The target was a protein-tyrosine phosphatase, possibly a single domain of it, from the nematode Steinernema hermaphroditum.

Target sequence: MIWQEKAGSIVMLCRVEEHGKPKCAQYWPLAEGETKQCGTLSVRNIKNDPKMDKAFDYTQLEVGDGKEASILVNMFIWRDWPDKHVPAGGLGILRMLRYSRHKKDSVCIVHCSAGIGRTGTVVGLEIAMSRLEAKQPVNIYEVVKELRTRRAQAVQTEVQYVFMHRVICEYLQAKGMSHPAIKKFNTERRRGVALITFDPCEE

The site was a largely helical surface, with target V162, H165, I168, C169 and L172 at its center and loops and charged residues around it. The binder, a 73-residue miniprotein, met it with its second and third helices and an acidic tail.

Starting binder: MTKAEKRIEELEELIYNEDSSFKEKFSYLYNALDIILKAKDKKLIKELSEITTEFFQIFIEEYPDFDLDDIDD

Predicted starting complex, target first:
Amino acid sequence: MIWQEKAGSIVMLCRVEEHGKPKCAQYWPLAEGETKQCGTLSVRNIKNDPKMDKAFDYTQLEVGDGKEASILVNMFIWRDWPDKHVPAGGLGILRMLRYSRHKKDSVCIVHCSAGIGRTGTVVGLEIAMSRLEAKQPVNIYEVVKELRTRRAQAVQTEVQYVFMHRVICEYLQAKGMSHPAIKKFNTERRRGVALITFDPCEE
Amino acid sequence: MTKAEKRIEELEELIYNEDSSFKEKFSYLYNALDIILKAKDKKLIKELSEITTEFFQIFIEEYPDFDLDDIDD
Repeated sequence: MIWQEKAGSIVMLCRVEEHGKPKCAQYWPLAEGETKQCGTLSVRNIKNDPKMDKAFDYTQLEVGDGKEASILVNMFIWRDWPDKHVPAGGLGILRMLRYSRHKKDSVCIVHCSAGIGRTGTVVGLEIAMSRLEAKQPVNIYEVVKELRTRRAQAVQTEVQYVFMHRVICEYLQAKGMSHPAIKKFNTERRRGVALITFDPCEE
Repeated sequence: MTKAEKRIEELEELIYNEDSSFKEKFSYLYNALDIILKAKDKKLIKELSEITTEFFQIFIEEYPDFDLDDIDD
């Protein structure tokens, strides 16, 4: 798949092994400079960057068949996605997706052996963020409905729907707090109500 | 009317209230998300999505120059 599609990025939403159980094949070499042969394809680890982001691991791969020019692939591996749940915060997902889009006109492969829910959630967020950046309306229900026409049950639970809304809220709130118009965001005529925090609601 | 249904109506009213700040609107939305999640009612999620569509659009129009480069955890 990677070679056939000439993928520029891979987003992996699970680990090779989770909770002592194998989830997917280790199809790339872990050490910089190593090469792993996968059928007619060679996969070489060009570099790792363990300090790129606290939410995910990064590896750059070189993939080739020895006949055509090799391709460089940016691989992002999410560190901690609780089983049957959602990550505690979603801004790391958005940062990972932004890194994966840096290589214009390239295919991004999103995969997870732990189920279609993680993949659907992340792909749905990519669609939603693309619409927000284009200043188009974003309806999470409709985004999920569209995804399901291609992959039945891609986003299946209320938890996943709510998480997608929350990630967009976290994004917009962070933008409002860092934007030059921050006075307008924080300034309020209110009836004595407490300030909003980024932490989960303690009510 | 359920607690979740009441919260959605309150959120819809708050979104269009010019006297409320965006911080207040986000706080209310986070609370509504939690309550709606506990209700596990897909119809309410659809209604929430319709309301949040309007809210996200209102917010974006106030802050037209967004990108992802400024986001930190």

All structures and binding changes here were computed, and none was measured in the lab.

## Variant 1

F26→Q + F56→M replaced binder rings that both lay against target C169 and L172. The complex was predicted to form far less readily. No reliable pose emerged, suggesting that this nonpolar patch needed at least one of the rings.

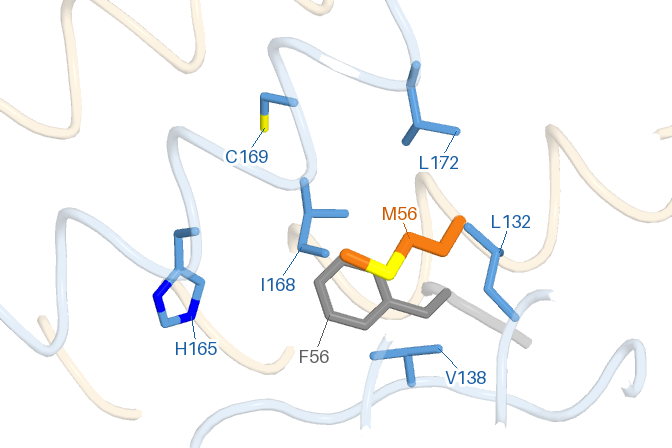
F56→M among target I168, C169 and L172, with the old side chain gray, the new one orange and target residues blue. Throughout, dashed lines are the polar contacts of just the one model drawn; the description keeps to bonds found in a majority of the models.

## Variant 2

F66→E + L68→Y changed tail residues that had touched target K175 and Y171, respectively. In the model, the binder appeared better at binding, and this became the working design. The pose shifted: E66 met target H179, while Y68 lay along A174, K175 and S178 and hydrogen-bonded to the K175 backbone. Either change could have been responsible.

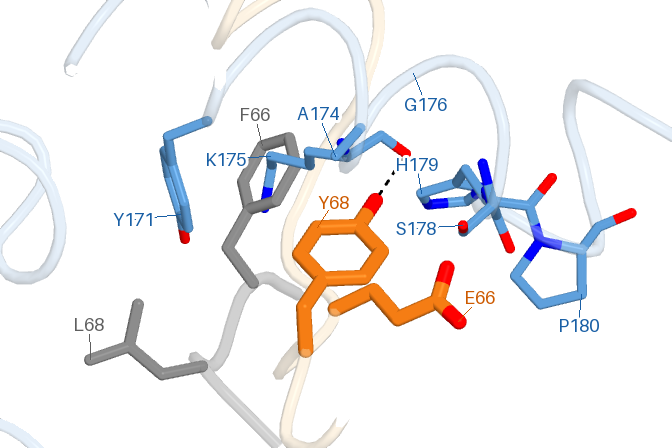
F66→E + L68→Y near target K175, S178 and H179.

## Variant 3

T52→H + T53→I + E66→Q + Y68→E altered both new tail residues and two threonines. T52 had hydrogen-bonded to target H165, and T53 to N139 and the V138 backbone. Predicted association deteriorated sharply, with no dependable pose. Isoleucine cannot make T53's side-chain hydrogen bonds, one possible cause among several.

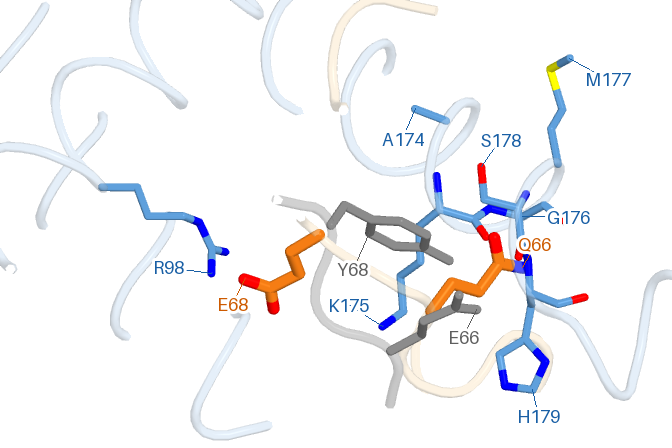
E66→Q + Y68→E overlaid on the earlier pose, near target K175 and H179.

## Variant 4

L37→M + Y68→Q changed a leucine resting on target E158, V159 and V162, and the tyrosine beside K175. The model suggested about equally tight binding, and neither change was kept. M37 still covered both valines, while Q68 had no stable contact. A new salt bridge from binder D65 to target K175 may have compensated.

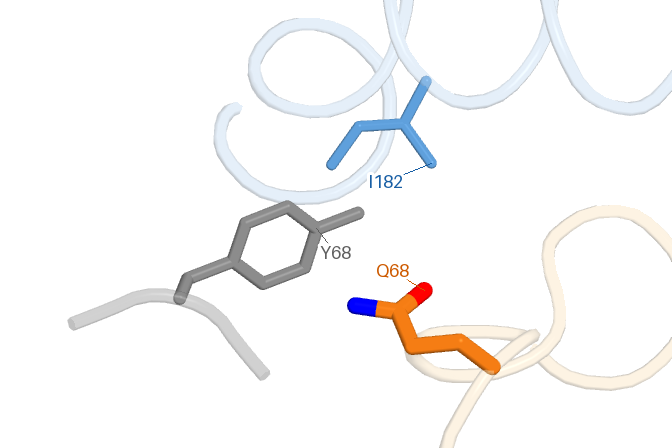
Y68→Q near target I182, with the old binder overlaid on the new pose.

## Variant 5

F59→R replaced a binder ring lying on target L172 and G176. With it in place, predicted binding was much weaker. The model found no convincing pose, probably because a charged side chain suited this nonpolar spot poorly.

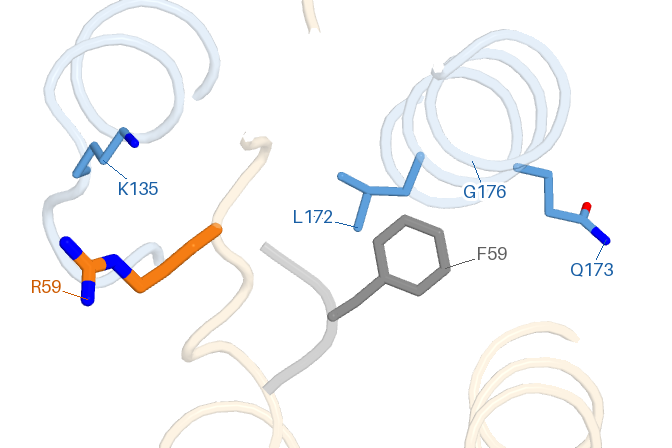
F59→R overlaid on the earlier pose, near target L172 and G176.

## Variant 6

L33→A shortened a binder side chain in contact with target V162 and H165. The modelled complex formed far less readily and had no reliable pose. Alanine likely left a gap in the central packing.

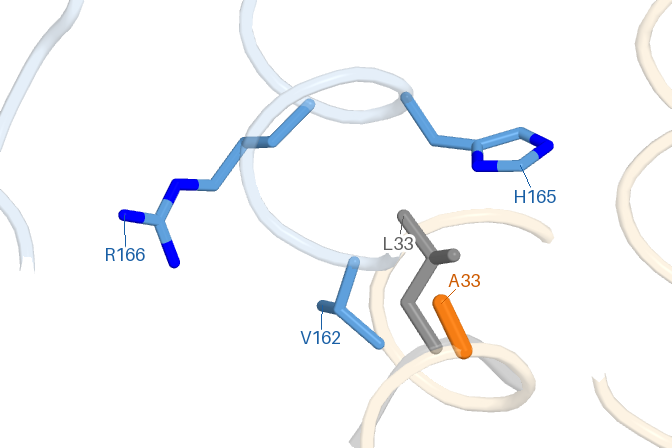
L33→A overlaid on the earlier pose, beside target V162, H165 and R166.

## Variant 7

E62→K reversed the charge of a binder residue with no lasting target contact. In the model, binding appeared no better or worse, and the change was dropped. The pose moved and some tail contacts were lost, but K62 also stayed free of the target, which may explain the tolerance.

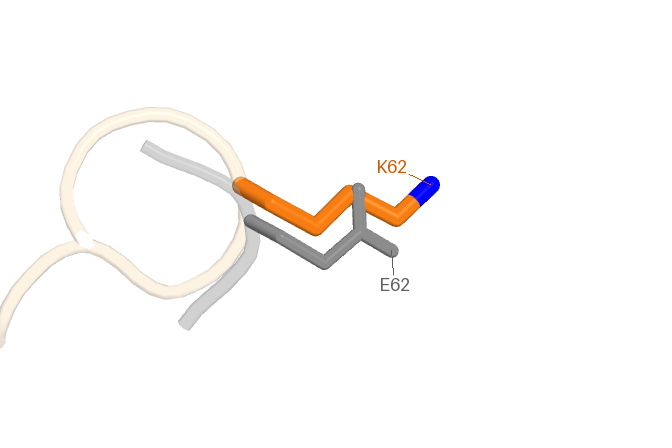
E62→K, with no target residue close enough to be drawn.

## Variant 8

S49→T added a methyl group to a binder serine that hydrogen-bonded to target H165 and the Y141 backbone. Predicted association deteriorated. T49 bonded to Y161 and H165 in a shifted pose, while binder L48 lost target H165 and binder T53 lost its bond to N139. The branched side chain may have nudged the helix out of place.

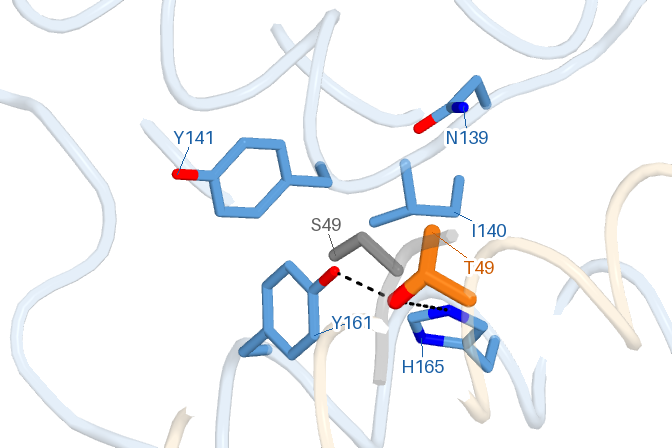
S49→T among target Y141, Y161 and H165.

## Variant 9

T53→E + I60→E put acids where the binder had touched the target's P137–N139 loop and L132, respectively. The model suggested far looser binding and gave no trustworthy pose. Burying charge against either surface was probably costly.

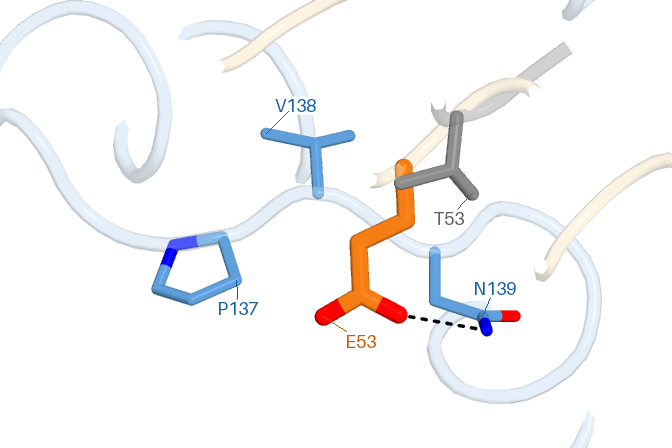
T53→E beside target P137, V138 and N139.

## Variant 10

The changes were S49→Y + T53→N + Q57→Y + D69→Y. S49 and T53 had made hydrogen bonds around target V138–Y141, Q57 had grazed K135–P137, and D69 had paired with R98. Predicted binding was much weaker, with no settled pose. Tyrosine may have crowded position 49, where even threonine was unfavorable.

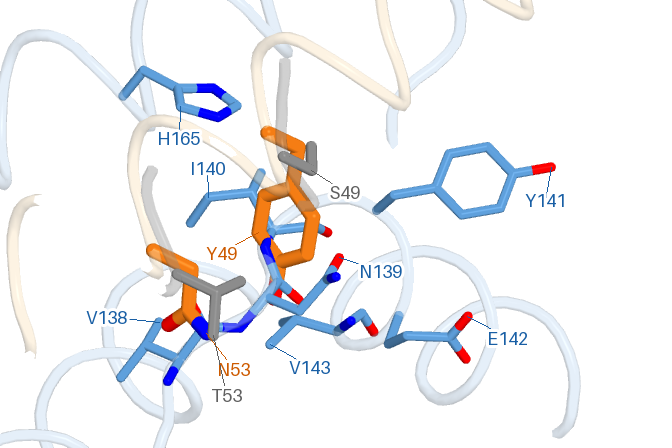
S49→Y + T53→N overlaid on the earlier pose, near target N139, Y141 and H165.

## Variant 11

L37→F + E66→Q + D72→W + D73→M enlarged the residue on target V159 and V162 and removed tail acids. E66 had touched target H179, D72 had brushed L91 and R95, and D73 had paired with R95. The complex was predicted to form far less readily. Without a reliable pose, added bulk and lost charge both remained plausible causes.

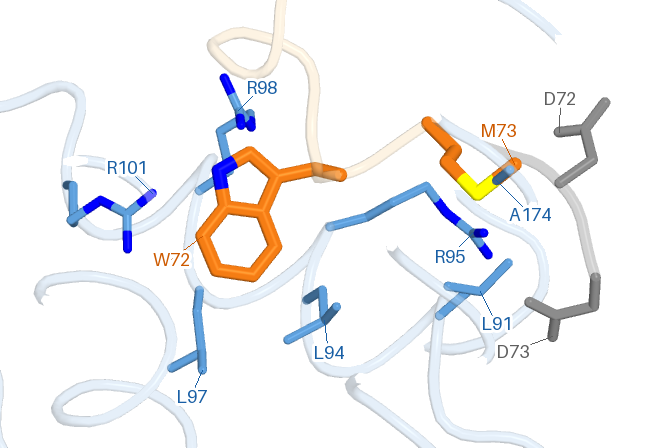
D72→W + D73→M overlaid on the earlier pose, near target L91, R95 and R98.

## Variant 12

D69→S removed the binder carboxylate that formed a salt bridge with target R98. In the model, the binder appeared better at binding, and the change entered the working design. S69 touched target E133 and hydrogen-bonded to R98 through its backbone. The pose shifted, bringing binder K23 and F26 onto target F185. A small neutral residue may have let the tail settle beside acidic E133.

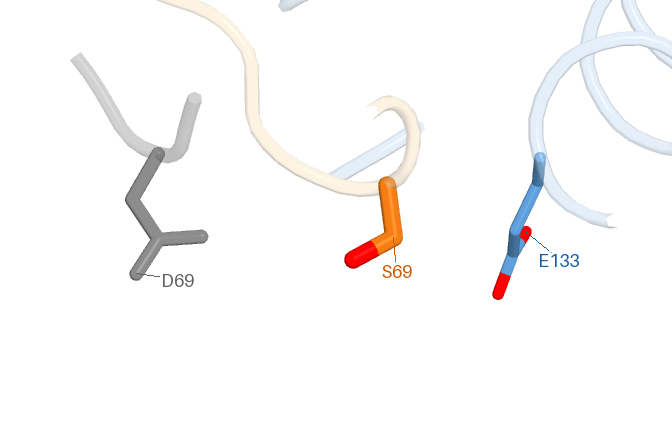
D69→S near target E133, with the old binder overlaid on the new pose.

## Variant 13

The changes were Y30→W + L37→Y + K42→F + E66→K. Y30 had lain on target R166, C169 and E170 and hydrogen-bonded to Q173. L37 had covered V159 and V162, K42 had grazed E158, and E66 had paired with K175. Predicted association deteriorated greatly. W30 lost target C169 and Q173, K66 could not keep the salt bridge, and the shifted binder lost contacts with F185. Any of these losses might have contributed.

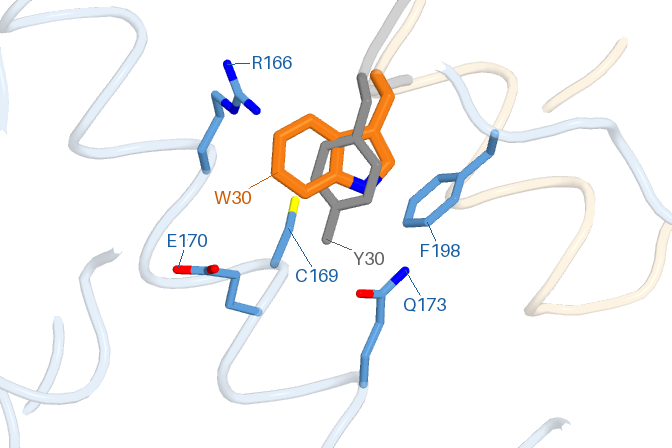
Y30→W among target R166, C169, E170 and Q173.

## Variant 14

The changes were T53→H + Q57→L + F59→M + Y63→F. T53 and Q57 had faced the target loop around P137, F59 had covered L172 and F185, and Y63 had touched H179 and hydrogen-bonded to the F185 backbone. The model suggested much looser binding, with no dependable pose. Losing T53's hydrogen bonds or F59's ring was a possible cause.

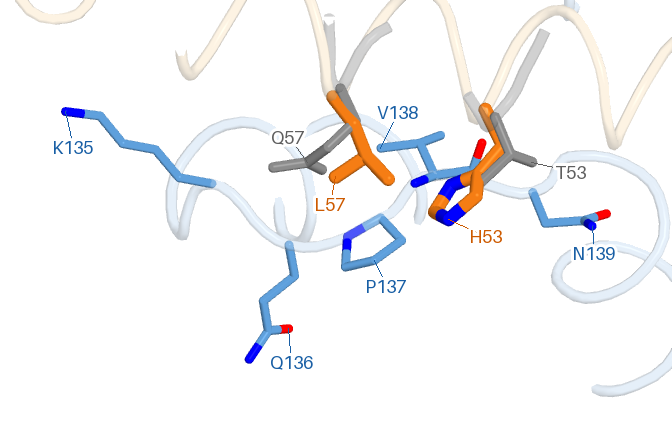
T53→H + Q57→L overlaid on the earlier pose, along target K135–N139.

## Variant 15

I71→M changed a tail residue nestled among target L94, R95, R98 and Y171. Predicted binding was much weaker. M71 held no stable contact, and in the shifted pose binder F59 and I60 lost target K175 and K135, respectively. The stiffer, branched isoleucine had probably anchored the tail.

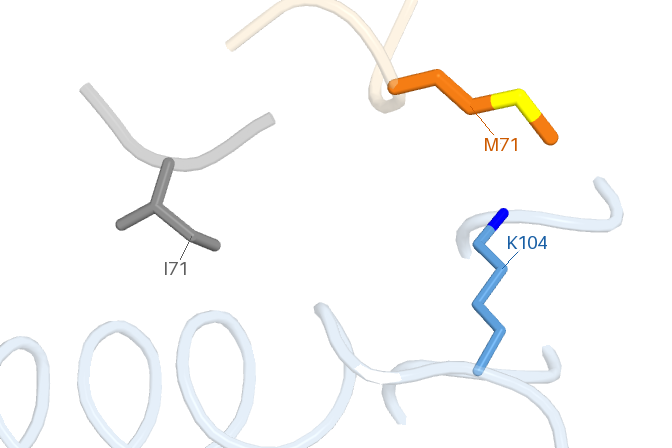
I71→M near target K104, with the old binder overlaid on the new pose.

## Variant 16

The changes were E24→D + T52→L + Y63→F + D73→Q. E24 had touched target P200 and sat near like-charged E188, T52 had hydrogen-bonded to H165, Y63 had contacted H179 and F185, and D73 had grazed R95. The complex was predicted to form more readily, and all were kept. L52 rested against target H165 and F63 against I182, while D24 stayed near E188 and Q73 still only brushed R95. Nonpolar packing may have outweighed the lost hydrogen bonds, though no change was isolated.

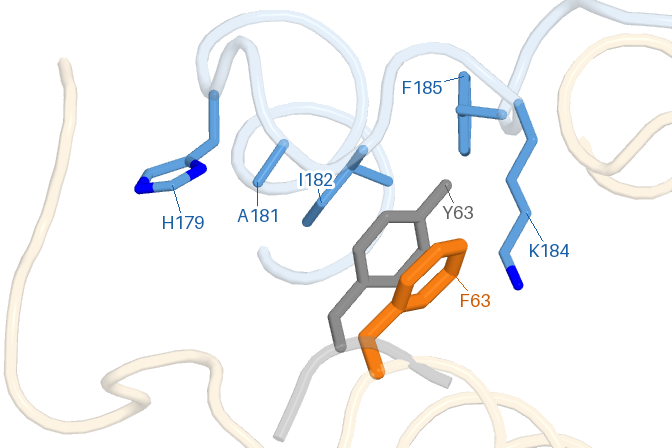
Y63→F near target H179, I182 and F185.

## What the predictions favored

Variant 16 was the best design overall, with a confidently modelled interface and far better predicted binding than the start. It carried E24→D + T52→L + Y63→F + F66→E + L68→Y + D69→S + D73→Q.

Final binder: MTKAEKRIEELEELIYNEDSSFKDKFSYLYNALDIILKAKDKKLIKELSEILTEFFQIFIEEFPDEDYSDIDQ

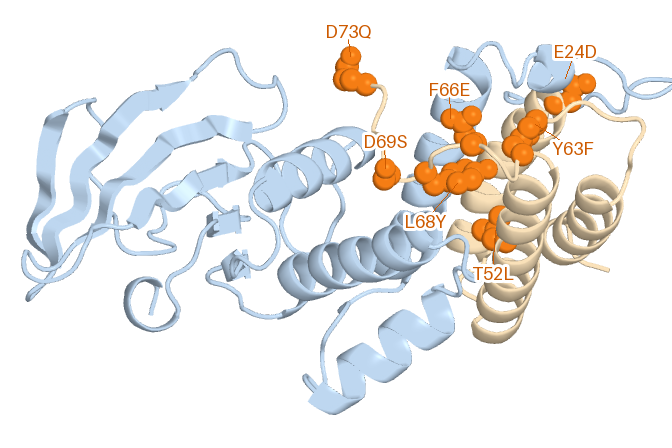
The final complex, with the target pale blue, the binder pale orange and the changed side chains as orange spheres.

The predictions favored a nonpolar core: binder F26, F56 and F59 around target L172, L33 on V162, and leucine or methionine at 37 over V159 and V162. Leucine at 52 could cover target H165 without a hydrogen bond.

Alongside that core, they favored a small serine at 49, bonding to target Y161 and H165. Binder Y30, reaching target Q173, and T53, beside N139, were also retained, although their replacements fared poorly only in combination with other changes.

In the tail, the model preferred isoleucine at 71 against target R95, R98 and Y171, and serine over aspartate at 69. Binder E66 and D70 finished paired with target K175 and R98, while the ring at 68 appeared replaceable.

The clearest things to avoid, by these predictions, were a charge at binder position 59, a cavity at 33, extra bulk at 49 and flexible methionine at 71.